Designing a minibinder against a bacterial acyl carrier protein

A protein surface that mixes greasy and charged groups poses two problems at once. A binder has to cover the nonpolar atoms closely, and it has to offer partners to any polar groups it takes away from water. Our site, on a bacterial acyl carrier protein, is such a surface: mostly helical, with methionines, a leucine and aromatic rings lying among glutamates, serines and a lysine. The structures here are predictions, and every verdict on binding is computed from their interfaces, not measured.

The target sequence is: MTFKYIIYIVEGNFINNEHRVMDKLITKYNLIFEEIFKIKVTDENKSRLVYKKYSQWDSLAQMTLIQSIEETFRIMIPFDEMMCIDSYEHGLDYLTDKLK

The starting binder, of 88 residues, is: SIDEVLRALNKAERIMARLHEFLKREMREIKEAIRVAEEAGAPEEELRELRAEKRDIEEQQRANSEAYKAHRPVKAAAEAIRAGQSSQ

Backbone model:
Amino acid sequence: MTFKYIIYIVEGNFINNEHRVMDKLITKYNLIFEEIFKIKVTDENKSRLVYKKYSQWDSLAQMTLIQSIEETFRIMIPFDEMMCIDSYEHGLDYLTDKLK
Amino acid sequence: SIDEVLRALNKAERIMARLHEFLKREMREIKEAIRVAEEAGAPEEELRELRAEKRDIEEQQRANSEAYKAHRPVKAAAEAIRAGQSSQ
């Protein structure tokens, strides 16, 4: 049935576009961490990127990180939400939710 | 360029202002944590750690205040340089 092919092509194209959008988001997000902390973000070091447990991630770095995220993604992070971004993973979850 | 310098100084100013407010909240929270721990008879090691954290917050407040004071004349000088460039 020709409609089955059209549906598969549309769904495949939609899924591929969503993956490209997410890859771009993660690339920009990682770059912020890499610029501030002078590191490469890897699957191995992500779990160590935690506020006040990673030695370079103090309160000043937190405010710098928040502002870089706001500028890069053109969002505003309310003061009461800043500590939702207390680790690499929590920050990515917050950002993904904010951009929905 | 002077415009790039001014953008960096404005970004730094916003960061310092937000850090000022954040450290005020942290100071309030650590003071309360110390009060609660003292009333509960917490171990001396726990109290020393909390008091050390309070001193660290105080040092950050002092450093941020000094950075902000130093930033004002640097920004003013950059503004004057830009104004001089546009008047030529």

The binder meets the target with its first helix. Binder Lys11, Arg14 and Arg18 pair with target Glu70 and Glu71. Binder Ile15, Leu19 and Phe22 gather around target Met63, while binder Glu21 and Arg25 lie against target Phe79. Further along, binder Glu26 reaches target Tyr51, Lys52 and Ser59. Each candidate carries one mutation in the binder and is compared with the parent sequence, meaning the best design so far.

The first candidate, p.Glu21Val, is predicted to be neutral. Valine rests against target Phe79 as the glutamate does, and binder Gln60 gains a hydrogen bond to the backbone of target Ser59. A nonpolar neighbor might seem better suited to an aromatic ring, but it brings no clear advantage, and the parent stands.

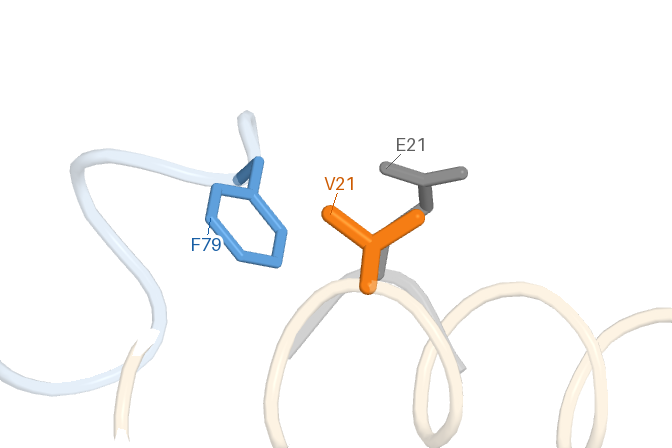
Binder p.Glu21Val beside target Phe79, with the old side chain in gray, the new one in orange and target residues in blue. Throughout, dashed lines are the polar contacts of just the one model drawn; some don't hold up in repeat predictions, and the text doesn't count them.

With p.Glu26Gln, predicted binding is essentially unchanged. Glutamate donates its oxygens to hydrogen bonds with target Tyr51 and Ser59 and forms a salt bridge with Lys52, whereas glutamine holds no lasting contact. Binder Arg18 meanwhile settles against target Met63. The polar bonds may be worth little overall, since water competes for the same groups.

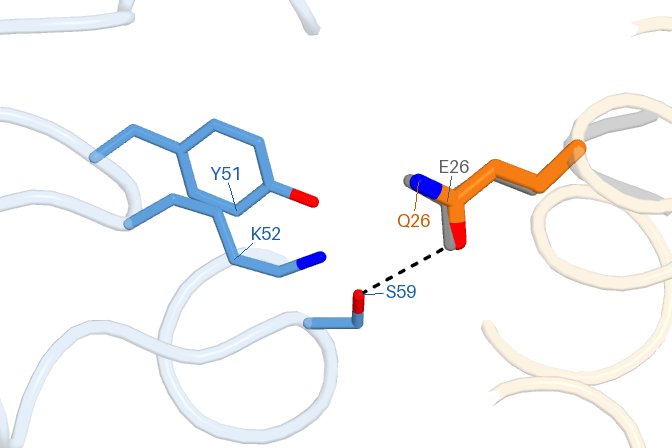
Binder p.Glu26Gln with target Tyr51, Lys52 and Ser59.

The mutation p.Arg14His is level with the parent by the score. The shorter, mostly uncharged histidine still lies against target Gln67 but gives up arginine's salt bridge to Glu70. That pairing appears dispensable, perhaps because binder Arg18 also serves Glu70.

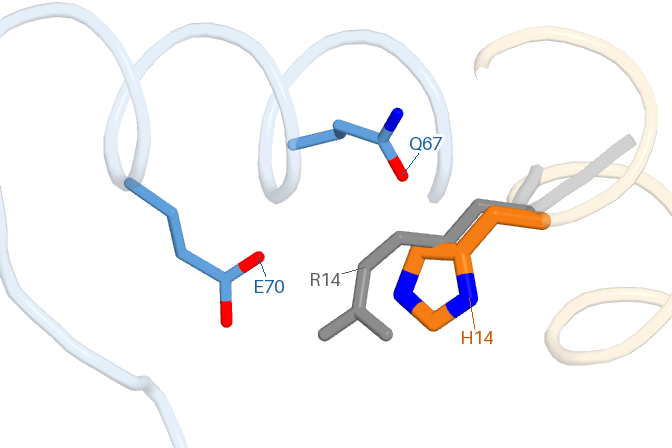
Binder p.Arg14His with target Gln67 and Glu70.

Next, p.Glu21Gln is predicted to be neutral. The amide has nearly the shape of the acid and keeps the contact with target Phe79, which suggests that the negative charge matters little here.

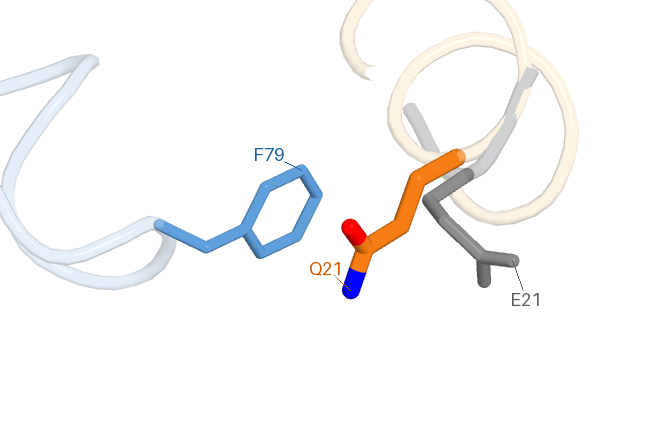
Binder p.Glu21Gln beside target Phe79, with the old binder laid onto the new pose.

On the second helix, p.Glu53Asp makes no appreciable difference to the score. Glutamate only grazes target Lys52, and aspartate, one carbon shorter, has no persistent contact. There is little to lose in this exchange.

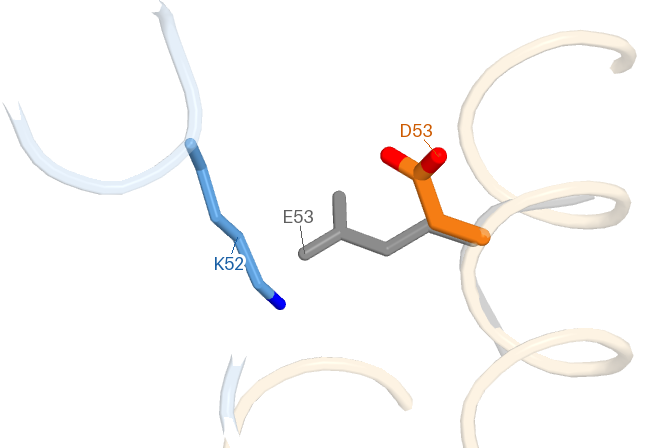
Binder p.Glu53Asp near target Lys52.

The candidate p.Leu23Ala is predicted to be deleterious. Leucine merely brushes target Ser59, and alanine makes no stable contact. Elsewhere, binder Arg18 gains contact with target Met63, and binder Glu26 loses its hydrogen bonds to target Tyr51 and Ser59. Since p.Glu26Gln sheds those bonds without penalty, they are an incomplete explanation. The leucine may help to support the binder's shape. The mutation is dropped.

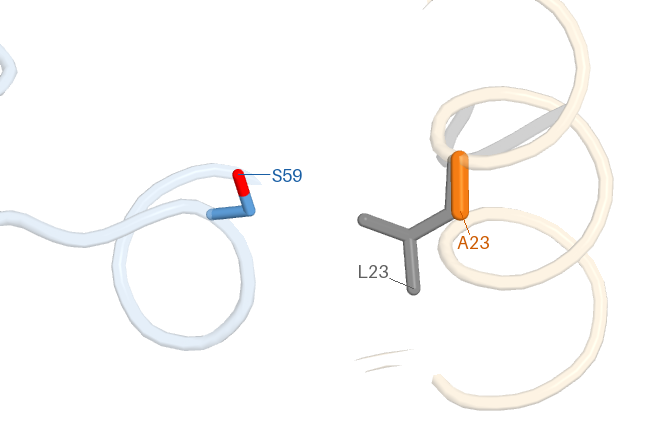
Binder p.Leu23Ala near target Ser59.

The mutation p.Leu19Val is predicted to diminish binding sharply. Leucine fits against target Ser59, Leu60 and Met63, but with valine the binder cannot be placed on the target with confidence, so there are no new contacts to read. Valine is shorter, branches next to the backbone and is less at home in a helix, any of which could spoil the fit.

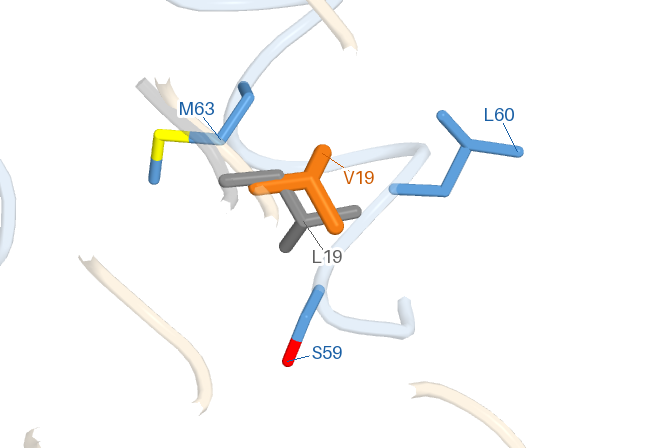
Binder p.Leu19Val with target Ser59, Leu60 and Met63.

For p.Glu21Asp, the prediction is neutral. The shortened side chain keeps only a glancing contact with target Phe79. With valine, glutamine and aspartate all tolerated, position 21 seems to contribute little, and the parent keeps its glutamate.

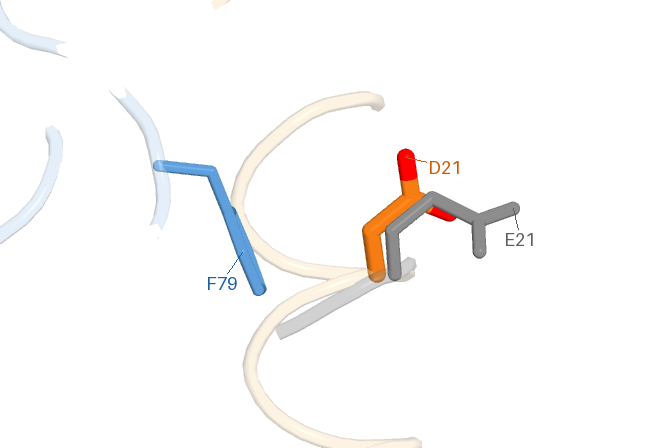
Binder p.Glu21Asp beside target Phe79, with the old binder laid onto the new pose.

The candidate p.Glu26Tyr is inferior by the score. Tyrosine replaces the bonds to target Tyr51, Ser59 and Lys52 with a faint touch on Lys52. Binder Glu53 takes up a salt bridge with that lysine, while binder Glu21 leaves target Phe79. Glutamine forfeits the same polar bonds at no cost, so the bulk of the ring is the likelier trouble.

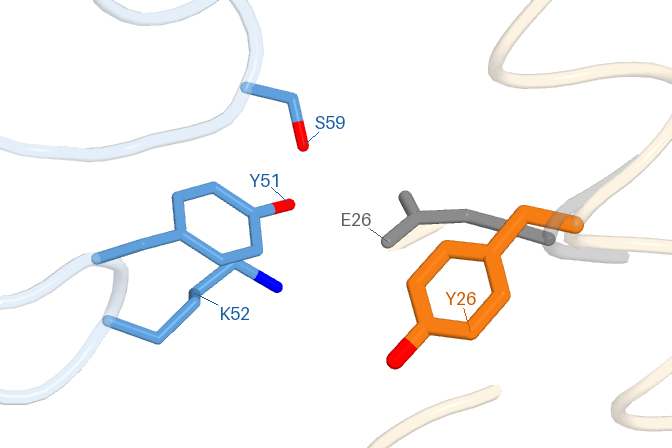
Binder p.Glu26Tyr with target Tyr51, Lys52 and Ser59.

With p.Arg25Gln, the score stays about where it is. Arginine lies along target Phe79 and pairs with Asp80. Glutamine loses the salt bridge and hardly reaches the ring, which binder Glu21 also leaves. We can infer that arginine adds little here, and the starting design remains the parent.

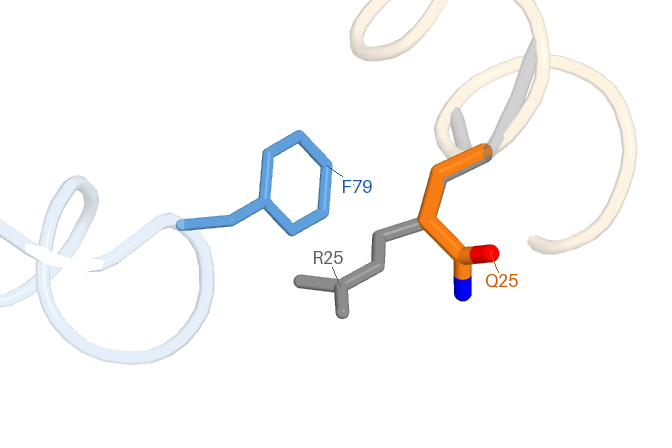
Binder p.Arg25Gln beside target Phe79, with the old binder laid onto the new pose.

The mutation p.Leu19Met is predicted to be strongly deleterious. Methionine touches the same target residues as leucine, Ser59, Leu60 and Met63, although binder Glu26 loses its hydrogen bonds to target Tyr51 and Ser59. These contacts do not account for so large a drop. Taken with the valine result, it suggests that the site depends on leucine's particular shape, and that hydrophobicity alone is insufficient.

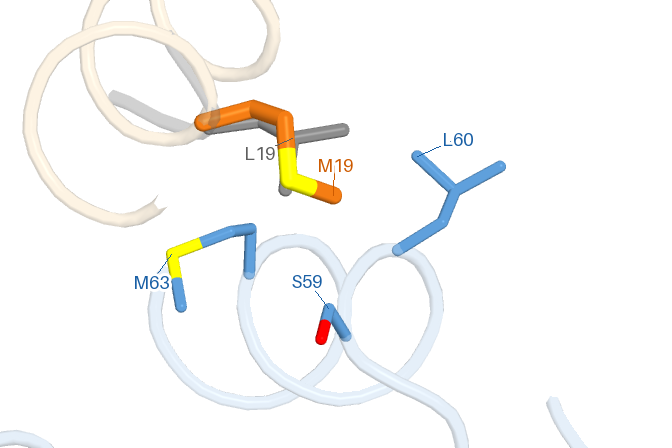
Binder p.Leu19Met with target Ser59, Leu60 and Met63.

The candidate p.Arg25Trp is predicted to boost binding. Tryptophan gives up the salt bridge to target Asp80, keeps the contact with Phe79 and extends it to Met83. Binder Glu53 gains a salt bridge to target Lys52, while binder Arg18 and Glu21 withdraw from target Met82 and Phe79, respectively. The broad indole ring probably covers this nonpolar patch better than either arginine or glutamine. This candidate becomes the parent sequence.

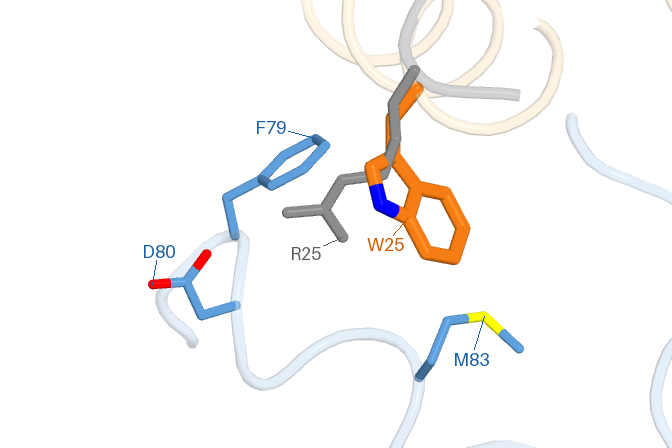
Binder p.Arg25Trp with target Phe79, Asp80 and Met83.

On that background, p.Arg18Gln is far inferior by the score. Arginine forms a salt bridge with target Glu70, while glutamine only skims Met63, Gln67 and Met82. The reach and positive charge of arginine both plausibly matter. Recall that binder position 14 gives up its bridge to the same glutamate without penalty: salt bridges that look alike need not be equally valuable. Arg18 stays.

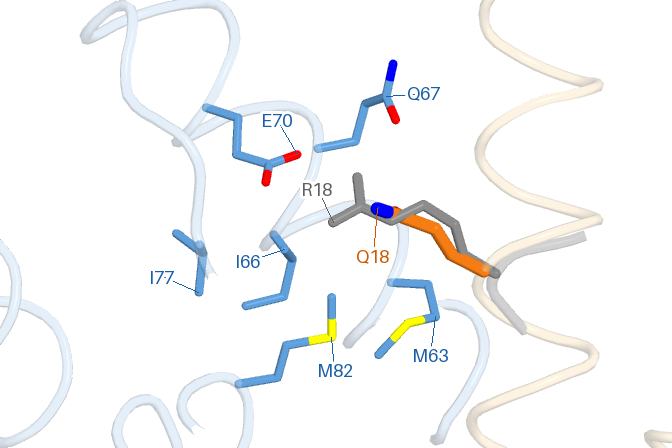
Binder p.Arg18Gln with target residues including Met63, Gln67, Glu70 and Met82.

The mutation p.Phe22Lys is predicted to diminish binding greatly. Phenylalanine nestles among target Tyr51, Ser59, Met63, Phe79 and Met83. Lysine makes a hydrogen bond to Tyr51 but retains packing only with Met63 and Phe79. Binder Trp25 comes away from target Phe79 and Met83, and binder Glu53 loses its salt bridge. New contacts, from binder Ile15 and Arg18 to target Met63 and from Arg18 to Met82, do not compensate. A slender, charged chain is probably a poor filling for this largely nonpolar hollow, and the parent is retained.

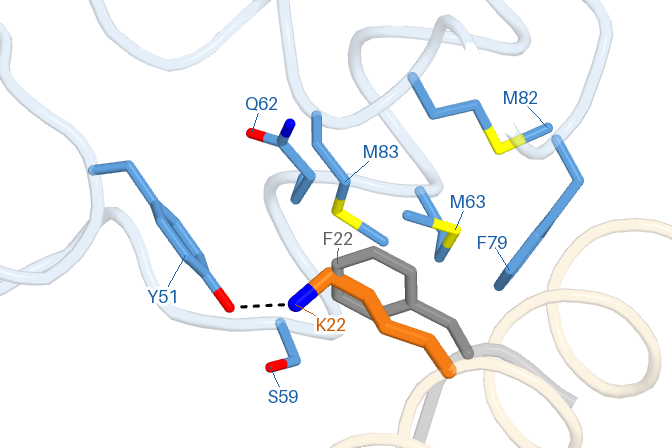
Binder p.Phe22Lys with target residues including Tyr51, Ser59, Met63, Phe79 and Met83.

For p.Lys11Arg, the predicted effect is beneficial. Arginine preserves lysine's packing against target Gln67 and Glu71 and its salt bridge to Glu71, and adds a hydrogen bond to Ser68. Its guanidinium group spreads hydrogen bond donors over a wider area, which likely lets it serve the acid and the hydroxyl together. The mutation joins Trp25 in the parent sequence.

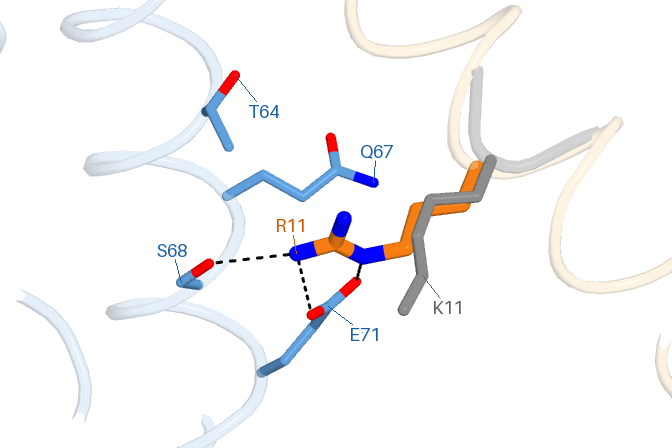
Binder p.Lys11Arg with target Thr64, Gln67, Ser68 and Glu71.

The candidate p.Ile30Val is predicted to be neutral. Neither side chain keeps contact with the target, and although the salt bridge from binder Glu53 to target Lys52 disappears, the score hardly responds. The mutation is not carried forward.

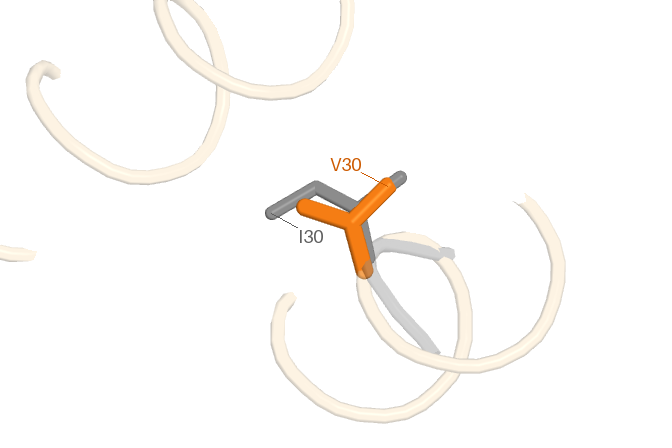
Binder p.Ile30Val, with no target residue close enough to be drawn.

The best design overall therefore combines p.Arg25Trp and p.Lys11Arg. It is far superior to the starting binder by the score, and its interface is predicted with confidence.

Its sequence is: SIDEVLRALNRAERIMARLHEFLKWEMREIKEAIRVAEEAGAPEEELRELRAEKRDIEEQQRANSEAYKAHRPVKAAAEAIRAGQSSQ

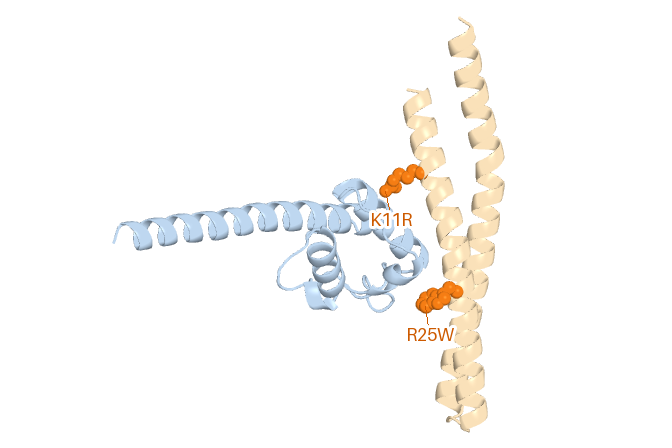
The final complex, with the target in pale blue, the binder in pale orange and the side chains that differ from the start as orange spheres.

For this target, the predictions favor a helix with a closely fitted nonpolar center. They favor leucine at binder position 19, against target Ser59, Leu60 and Met63, and phenylalanine at 22, between target Tyr51, Met63, Phe79 and Met83. Tryptophan at binder position 25 extends the cover over target Phe79 and Met83. Toward the acidic end of the site, they favor arginine at binder position 18 for target Glu70, and at 11 for target Glu71 and Ser68. Binder Ile15 also lies in the interface, but its importance is untested.

Binder positions 14, 21, 30 and 53 tolerate the replacements tried, and position 26 accepts glutamine. The changes that the predictions disfavor are reshaping Leu19, even with another hydrophobic residue, putting lysine in place of Phe22, trading Arg18 for a shorter neutral side chain, trimming Leu23 to alanine, and placing a bulky tyrosine at position 26.